# A nanobody against a DUF2787 domain

A histidine on a β-strand marks this binding site, with aromatic side chains nearby, a helical face alongside and a glycine-rich loop carrying another histidine. The site belongs to a DUF2787 domain-containing protein from Lentisphaera araneosa HTCC2155, and the binder was a nanobody (VHH). All structures and outcomes described here were computed, not measured.

Target sequence: MNCLGLTINPKLNLLLTAIIMDHDVSRKSLTINFRDPNYSAERGGFHPVEIMIDERELIQYITDFSYLGRGAYPDLSKEIEFDFRNQIFCHLQREYALQDGAQVFKLWQANFVAYNDLGAYQIEVSIS

Starting nanobody: EVQLVESGGGLVQAGGSLRLSCVASGIPHAFISAAWYRQPPGNERDWVATIDVFGTEYADSVKGRFTVSRDNAKNTLYLQMNSLEPEDTATYYCWDEFLGIWGQGTLVTVSS

Predicted complex (target, then binder):
């Protein structure tokens, strides 16, 4: 697996490779959703994550979501995104050059892998 | 489990100083993007200061008096509070943005 412009964590690479092998879908784009079933605006929890991988096994984006907004109707919104296709790092609706997010990406990946090792997520794969 | 625990609150005279700490446990790298908030008695929770990889920001009411910082090796977020005023009396909470969780709070009381 390759993240154009940034370094993929080896444990994240192994995880994504195993998911792709389990689905045996060469030449197909995949969208992988990681979801903590206990996450809510009220209780908090592990934020949902979406990773898109194209038919060439190139990661197109990694997006972390959180509940944002006011009152009784908070909505899931993009909190942080690494957009490898467009070379953009997004945080809370602000855009930066991808390389400005390199330190965040390194730390974010280590945390994500740690959460996955703790069993935080249900994993859903969509083929497109 | 992942937890944030604040400490360092207490009773202090106006003009005094306190340093608050917030320690994260159960996660390798806390406070990548984080903030301090405070809730005065009988009022809403107000933003105080934010720290992320791009810098720091402060509410106008605390600029020049408060400093937010972090120690990545200790997974600890700090708030240094100087020149304290009675209006600074509140329960102070740390917030980790990427985790979306709050600490339990530490009470600061500034006497006149």

Residues are numbered sequentially along each chain, not by an antibody scheme. At the start, the nanobody's CDR1 lay against the target's helical face, CDR2 reached target Phe89, Tyr96 and Val104, and CDR3 ran between target His91, His47 and Tyr115. Every change was made in the nanobody, and each variant was compared with the best design so far, called the template.

## 1. Ser33→Thr + Val53→Phe + Phe98→Gly

Ser33 in CDR1 grazed target His91, and Val53 in CDR2 rested on target Val104. Phe98 in CDR3 packed against target Ile80 and Val104, with a backbone hydrogen bond to target His47. The variant was favored by the calculation and became the template.

Thr33 packed on target His91 and hydrogen-bonded to it, while nanobody Glu97 lost its own bond to that residue. Phe53 spread across target Gln103, Val104 and Leu107. Gly98 kept the backbone bond, and neighboring Leu99 gained a backbone-to-backbone bond with target Gly45 and packing on target Phe46. Glycine may have let CDR3 settle against the target loop, although no single change could be credited.

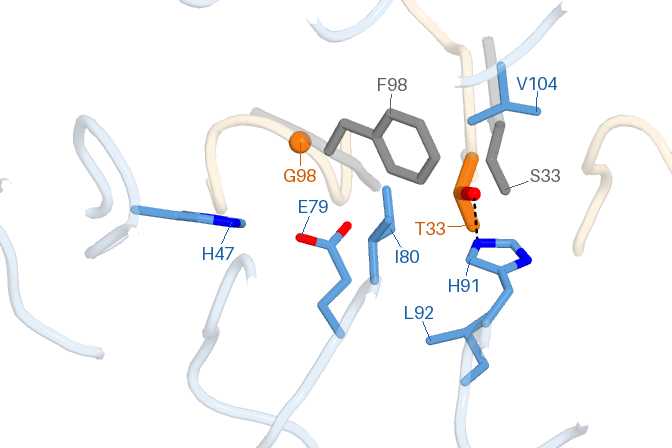
Phe98→Gly and Ser33→Thr near target His47, Ile80 and His91, with old side chains gray, new ones orange and target residues blue. Dashes in these pictures mark polar contacts in a single prediction; a bond that most other predictions lack is treated as absent in the text.

## 2. Gly98→Thr

Gly98 met the target through its backbone bond to His47. With threonine there, the design scored below the template.

That bond survived, but Leu99 lost both its bond to target Gly45 and its packing on target Phe46. A β-branched side chain probably restricted the backbone shape that brought Leu99 to the loop.

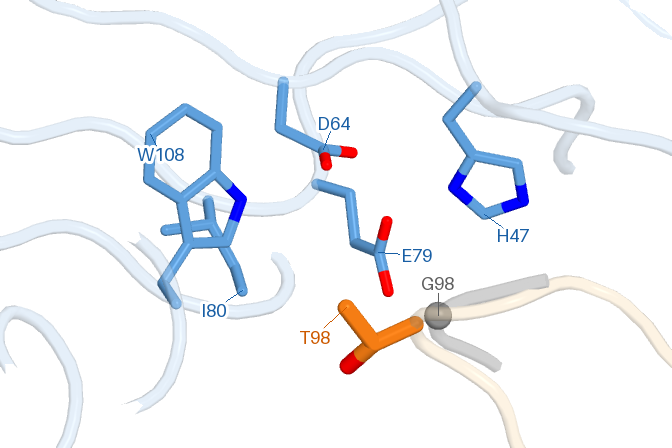
Gly98→Thr with target His47, Glu79 and Ile80.

## 3. Asp52→Leu + Gly100→Leu

Asp52 in CDR2 lay against target His91, and Gly100 in CDR3 skimmed target Arg43, Gly44, Gly45 and His47. This pair was heavily disfavored.

The complex could not be modelled with confidence. Losing a polar neighbor of the histidine or crowding the loop could each have been responsible.

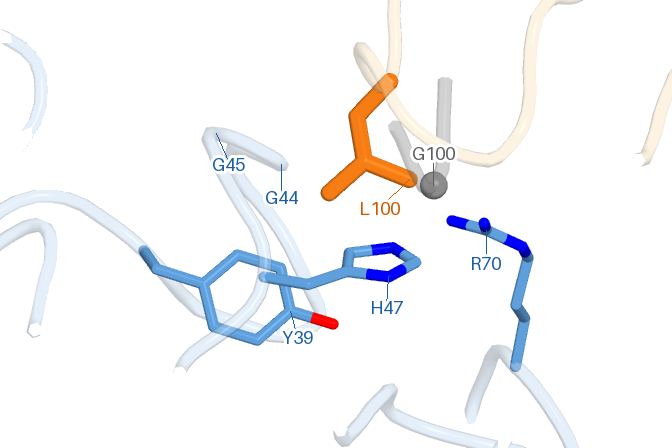
Gly100→Leu with target Tyr39, Gly44, Gly45 and His47.

## 4. Phe53→Leu

Phe53 covered target Gln103, Val104 and Leu107. The leucine variant was expected to be a much weaker binder.

No reliable docking emerged. Leucine is also hydrophobic, so the ring's breadth and flatness probably mattered in this template, even though the starting design had docked with valine.

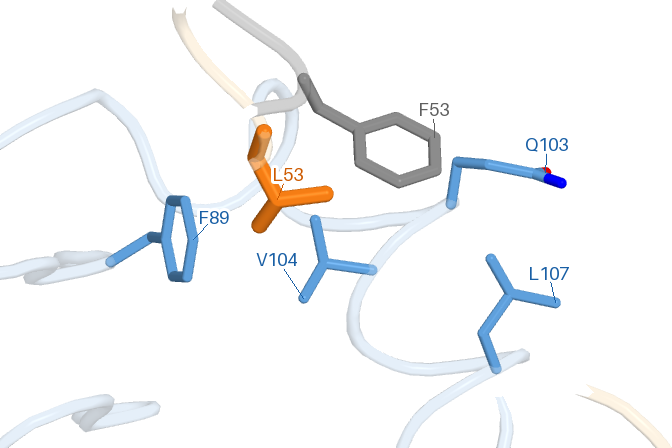
Phe53→Leu with target Phe89, Gln103, Val104 and Leu107.

## 5. Phe53→Ile + Phe54→Pro + Glu57→Tyr

In CDR2, Phe53 lay on the target helix, Phe54 touched target Phe89, Tyr96 and Asp100, and Glu57 formed a salt bridge with target Arg94. The variant scored far below the template.

Its placement was uncertain. Both rings and the salt bridge had gone at once, and proline may also have distorted the loop, so the cause could not be isolated.

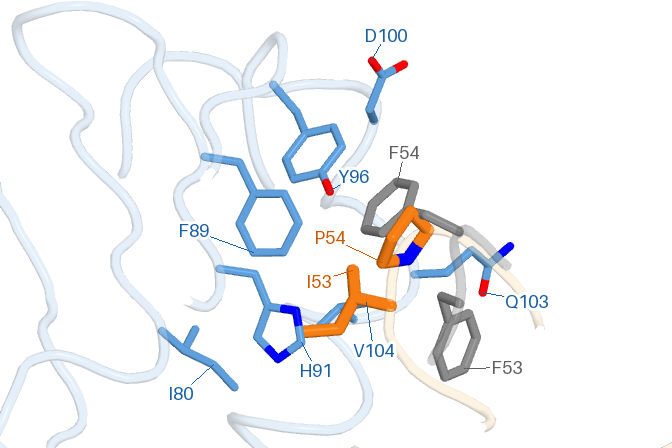
Phe53→Ile and Phe54→Pro with target Phe89, His91, Tyr96 and Val104.

## 6. Ile27→Asn + His29→Thr + Gly100→His

In CDR1, Ile27 packed on target Asn111 and Tyr115, while His29 rested on target Leu107 and made a backbone hydrogen bond to Asn111. Gly100 lay lightly against the target loop. The calculation strongly disfavored the combination.

No dependable structure resulted. The more polar Asn27 and smaller Thr29 may have covered the helix poorly, or His100 may have crowded the loop.

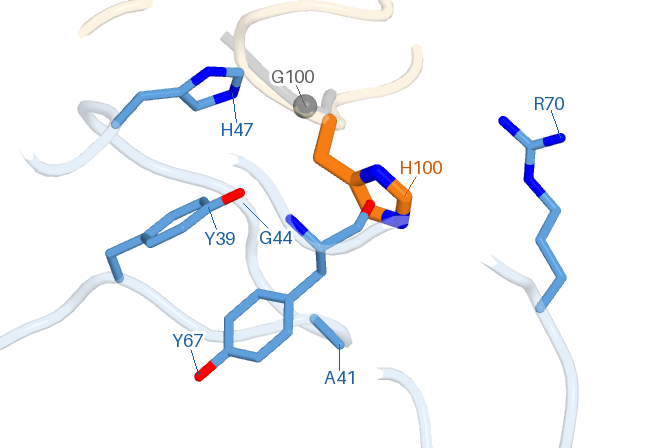
Gly100→His with target Tyr39, Gly44 and His47.

## 7. Ile27→His

Here the only residue replaced was Ile27, which touched target Asn111 and Tyr115. Histidine brought a score far below the template's.

The nanobody had no well-defined position on the target. A polar ring was presumably a poor substitute for an aliphatic side chain beside the tyrosine, or it altered the shape of CDR1.

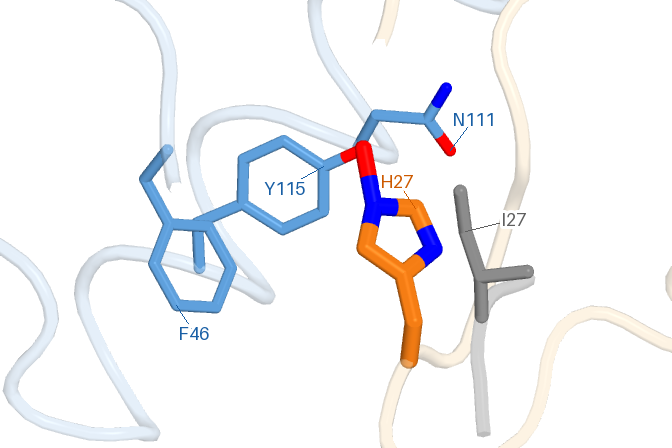
Ile27→His with target Phe46, Asn111 and Tyr115.

## 8. Asp52→Tyr + Ile101→Tyr

Asp52 adjoined target His91, and Ile101 in CDR3 brushed target Arg43, Gly44 and Gly45. Much weaker binding was predicted for the double tyrosine variant.

It gave no trustworthy complex. Either ring may have been too bulky. As in variant 3, Asp52 was replaced alongside another residue, leaving its own importance unresolved.

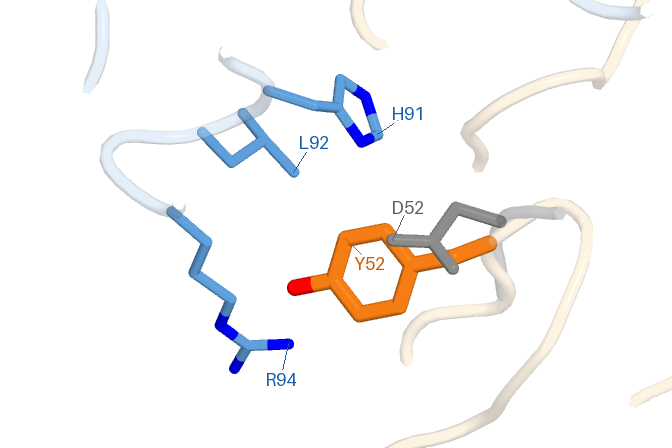
Asp52→Tyr, laid onto the template's pose, with target His91, Leu92 and Arg94.

## 9. Thr50→Ala + Gly98→His + Gly100→Leu

Thr50 in CDR2 only just reached target Arg70. Gly98 was bonded through its backbone to target His47, and Gly100 skimmed the same loop. The variant was disfavored by a wide margin.

Ala50 made no lasting contact. His98 kept the bond and packed on target His47, while Leu100 reached target Tyr39 and Gly44. However, Leu99 lost its backbone bond to target Gly45, suggesting that the added packing did not compensate for a poorer backbone fit.

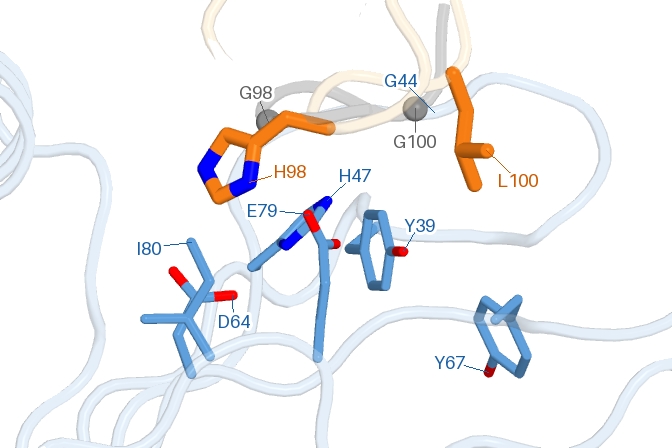
Gly98→His and Gly100→Leu with target Tyr39, Gly44 and His47.

## 10. Phe54→Leu

Phe54 sat against target Phe89, Tyr96 and Asp100. With leucine in its place, the design was expected to bind far more weakly.

The prediction settled on no convincing arrangement. A shorter, branched side chain may have lacked the reach or flat surface to lie against the target's aromatic rings.

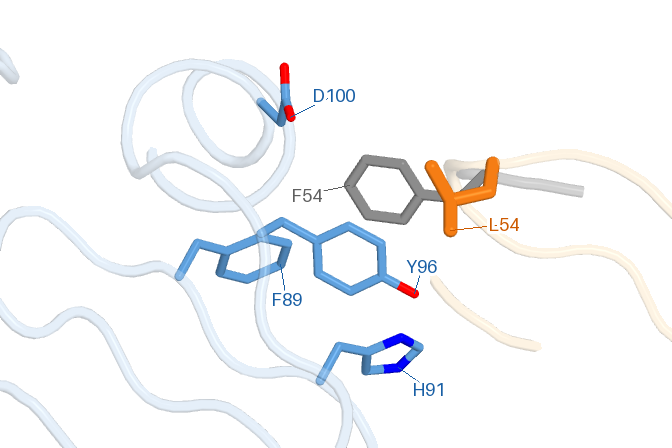
Phe54→Leu with target Phe89, His91, Tyr96 and Asp100.

## 11. Pro28→Thr + Phe53→Thr

Pro28 in CDR1 touched target Ala114, and Phe53 covered target Gln103, Val104 and Leu107. The two threonines scored far below the template.

The docking was again unreliable. Given variant 4, losing the Phe53 ring might have been enough, though removing proline could also have loosened CDR1.

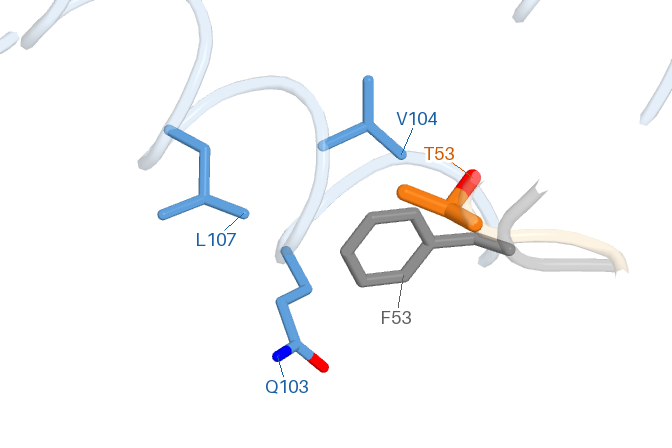
Phe53→Thr with target Gln103, Val104 and Leu107.

## 12. Phe54→Arg + Glu57→Asp

Phe54 packed on target Phe89, Tyr96 and Asp100, and Glu57 paired with target Arg94. This variant was expected to be a stronger binder, and both changes were carried forward.

Arg54 packed on target Tyr96 and hydrogen-bonded to it, despite lying near the like charge of target Arg94. Asp57 had no steady contact. Phe53 left target Gln103 and Leu107 and gained Phe89, His91 and Tyr96. Arginine's long chain and flat tip may have suited the tyrosine, as leucine apparently had not, while leaving room for Phe53 among the rings. The two changes were not tested separately.

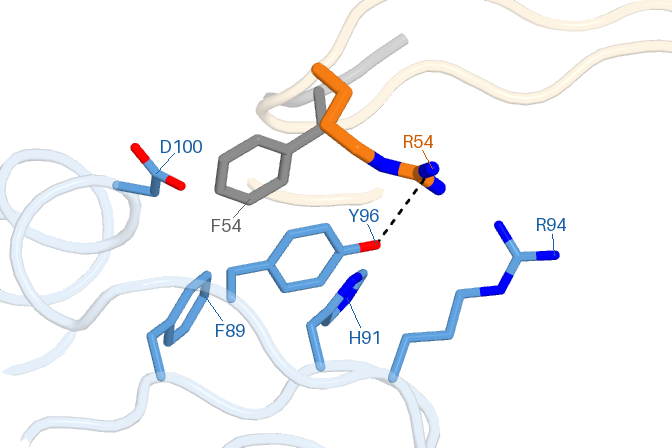
Phe54→Arg with target Phe89, Arg94 and Tyr96.

## 13. Ile27→Val + Pro28→Phe + His29→Phe

These CDR1 residues lined the target helix: Ile27 at Asn111 and Tyr115, Pro28 at Asn111 and Ala114, and His29 at Leu107, with its backbone bond to Asn111. Their replacement was strongly disfavored.

No credible complex was found. Adjacent phenyl rings and the loss of proline may have reshaped a loop that had fitted the helix closely.

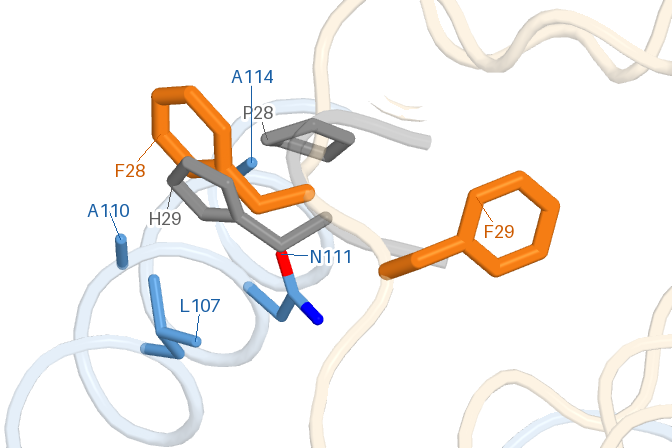
Pro28→Phe and His29→Phe with target Leu107, Asn111 and Ala114.

## 14. Arg54→Ser + Gly98→Pro

Arg54 packed and hydrogen-bonded against target Tyr96, and Gly98 made the backbone bond to target His47. The variant fell far below the template in score.

Its binding mode was left undetermined. Serine was probably too short to stand in for arginine, while proline lacks a backbone NH and has little of glycine's freedom. Either could have explained the result.

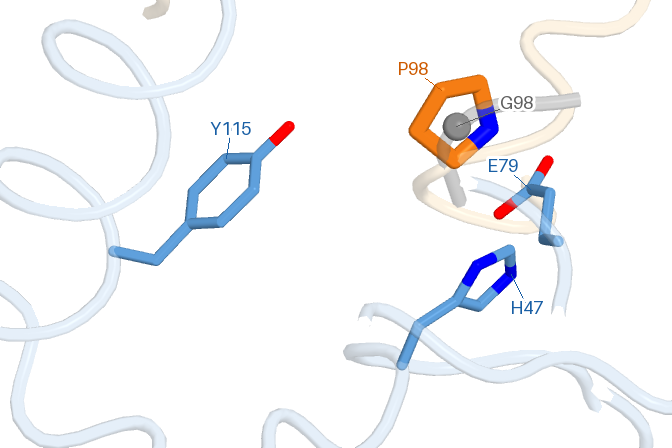
Gly98→Pro with target His47, Glu79 and Tyr115.

## 15. Thr33→Leu + Gly98→Ala + Gly100→Ser

Thr33 touched and hydrogen-bonded to target His91, Gly98 bonded to target His47, and Gly100 grazed target Arg43, Gly44 and His47. The calculation disfavored this set.

Leu33 packed on target Ile80 and His91 without the hydrogen bond. Ala98 kept its backbone bond, and Ser100 added packing and a hydrogen bond to target His47. Yet Leu99 lost target Gly45 and Phe46, and Ile101 lost target Gly44. The echo of variant 2 suggested that even a methyl group at position 98 disturbed the loop, though the other changes may have contributed.

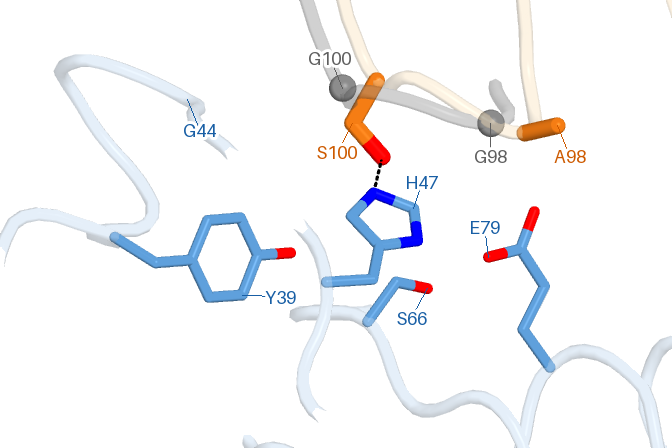
Gly100→Ser and Gly98→Ala with target Gly44, His47 and Glu79.

## 16. Phe53→Asn + Leu99→Tyr + Ile101→Leu

Phe53 now nestled among target Phe89, His91, Tyr96 and Val104. Leu99 bonded to the backbone of target Gly45 and packed on Phe46 and Tyr115, and Ile101 touched target Gly44. The result was expected to be a far weaker binder.

It could not be placed with confidence. A small amide in the aromatic cluster was a likely cause, which left the effects of the CDR3 changes unknown.

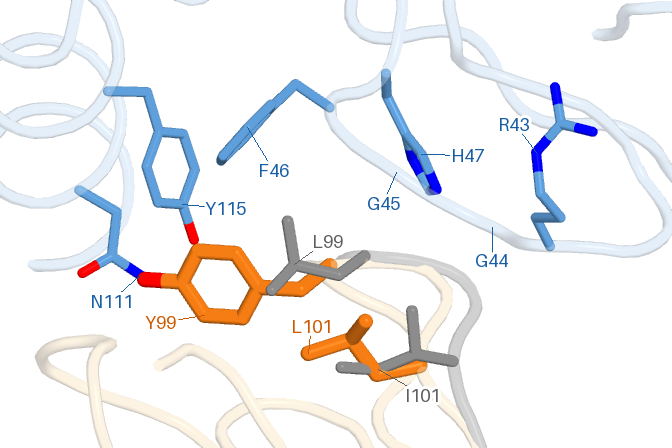
Leu99→Tyr and Ile101→Leu, laid onto the template's pose, with target Gly44, Gly45, Phe46 and Tyr115.

## 17. Leu99→Met

Leu99 lay against target Phe46 and Tyr115, its backbone bonded to that of target Gly45. The methionine variant scored above the template and replaced it.

Met99 kept all these contacts and also packed on target Gly45. Its flexible, unbranched chain probably fitted better between the loop and the tyrosine. Elsewhere, Glu97 gained packing on target His91, Pro28 traded target Ala114 for Tyr115, and Ile27 lost target Asn111 and Tyr115.

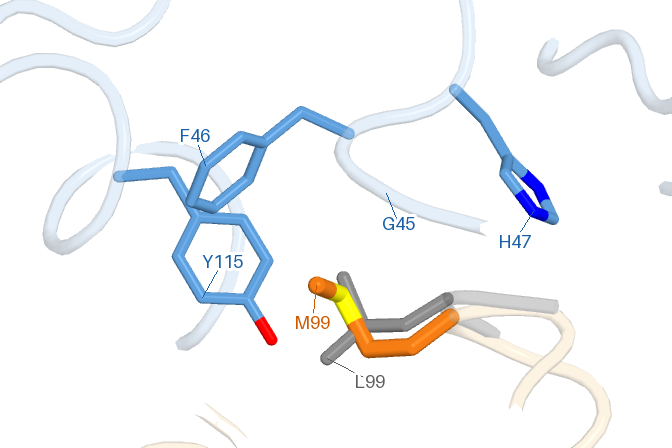
Leu99→Met with target Gly45, Phe46 and Tyr115.

## 18. Pro28→Leu + Ile101→Thr

Pro28 packed on target Asn111 and Tyr115, and Ile101 on target Gly44. Changing both was heavily disfavored by the calculation.

Leu28 merely brushed target Asn111 and Ala114, and Thr101 made no consistent contact. His29 lost its packing on target Asn111, and Glu97 let go of target His91. Ile27 returned to target Tyr115 and Thr33 bonded to His91, but these gains apparently did not offset a looser fit at both helix and loop.

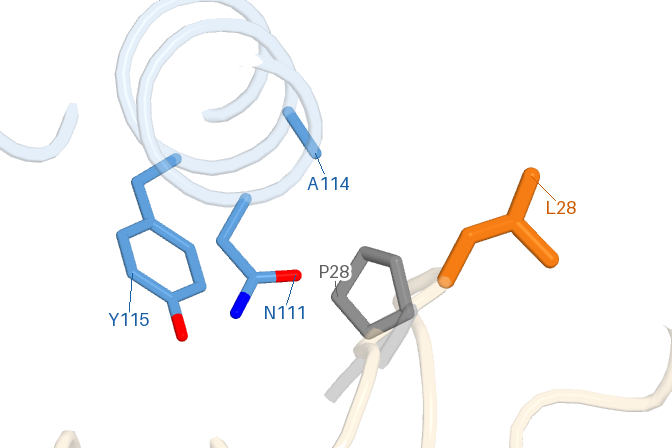
Pro28→Leu with target Asn111, Ala114 and Tyr115.

## 19. Glu97→Asn + Gly100→Tyr

Glu97 in CDR3 packed on and hydrogen-bonded to target His91, while pressing against the like-charged target Glu79. Gly100 lightly touched target Arg43, Gly44 and His47. The variant scored far below the template.

Asn97 hydrogen-bonded to target Glu79 and, through its backbone, to target His47, but no longer held His91. Tyr100 packed on target Gly44. In CDR1, Ile27 regained target Tyr115, whereas Pro28 lost its packing on Asn111 and Tyr115, and His29 its packing on Asn111. Any benefit from removing the charge repulsion seemed outweighed by these losses.

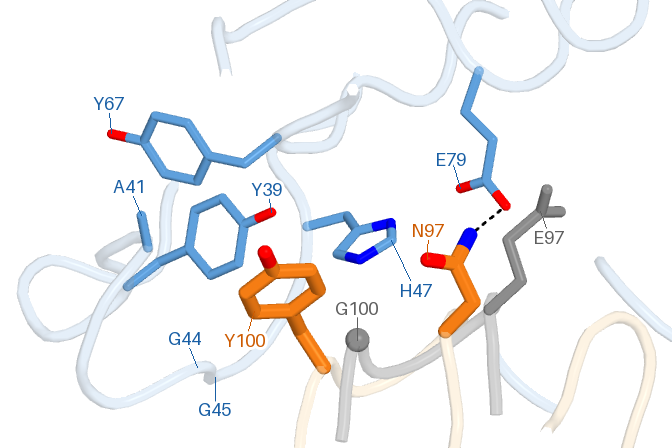
Glu97→Asn and Gly100→Tyr with target Gly44, His47 and Glu79.

## What this target wants from a binder

Variant 17 was the best design. It scored far above the starting nanobody, had a confidently predicted interface, and carried Ser33→Thr + Val53→Phe + Phe54→Arg + Glu57→Asp + Phe98→Gly + Leu99→Met.

Final nanobody: EVQLVESGGGLVQAGGSLRLSCVASGIPHAFITAAWYRQPPGNERDWVATIDFRGTDYADSVKGRFTVSRDNAKNTLYLQMNSLEPEDTATYYCWDEGMGIWGQGTLVTVSS

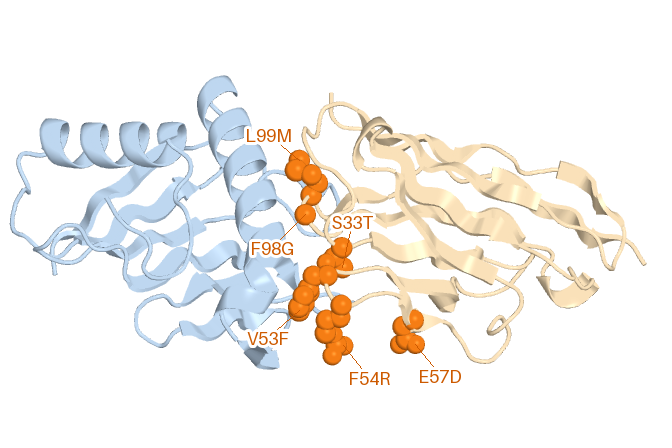
The whole final complex, with the target pale blue, the nanobody pale orange and side chains that differ from the start shown as orange spheres.

Around target Phe89, His91, Tyr96 and Val104, the predictions favored a broad aromatic ring at nanobody position 53, with arginine at 54 lying along Tyr96. Thr33 and Glu97 flanked target His91. Like charges near Arg54 and Glu97 were tolerated, and the salt bridge from position 57 was dispensable in combination with Arg54.

At the target loop from Gly44 to His47, the predictions favored a close backbone fit. This meant glycine at nanobody position 98, flexible hydrophobic methionine at 99 against target Phe46 and Tyr115, and retention of Gly100 and Ile101. Along the target helix, they favored keeping the nanobody's Pro28, His29 and Ile32, with Ile27 unchanged even though its direct contacts had faded.

The changes to avoid, by these predictions, were smaller side chains at 53, leucine at 54, histidine at 27 and threonine at 98. Other replacements of Gly98, and all those of Pro28, Asp52, Gly100 and Ile101, were disfavored only in combination, so those warnings are less certain. New side-chain contacts did not rescue any variant that lost the backbone bond between nanobody position 99 and target Gly45.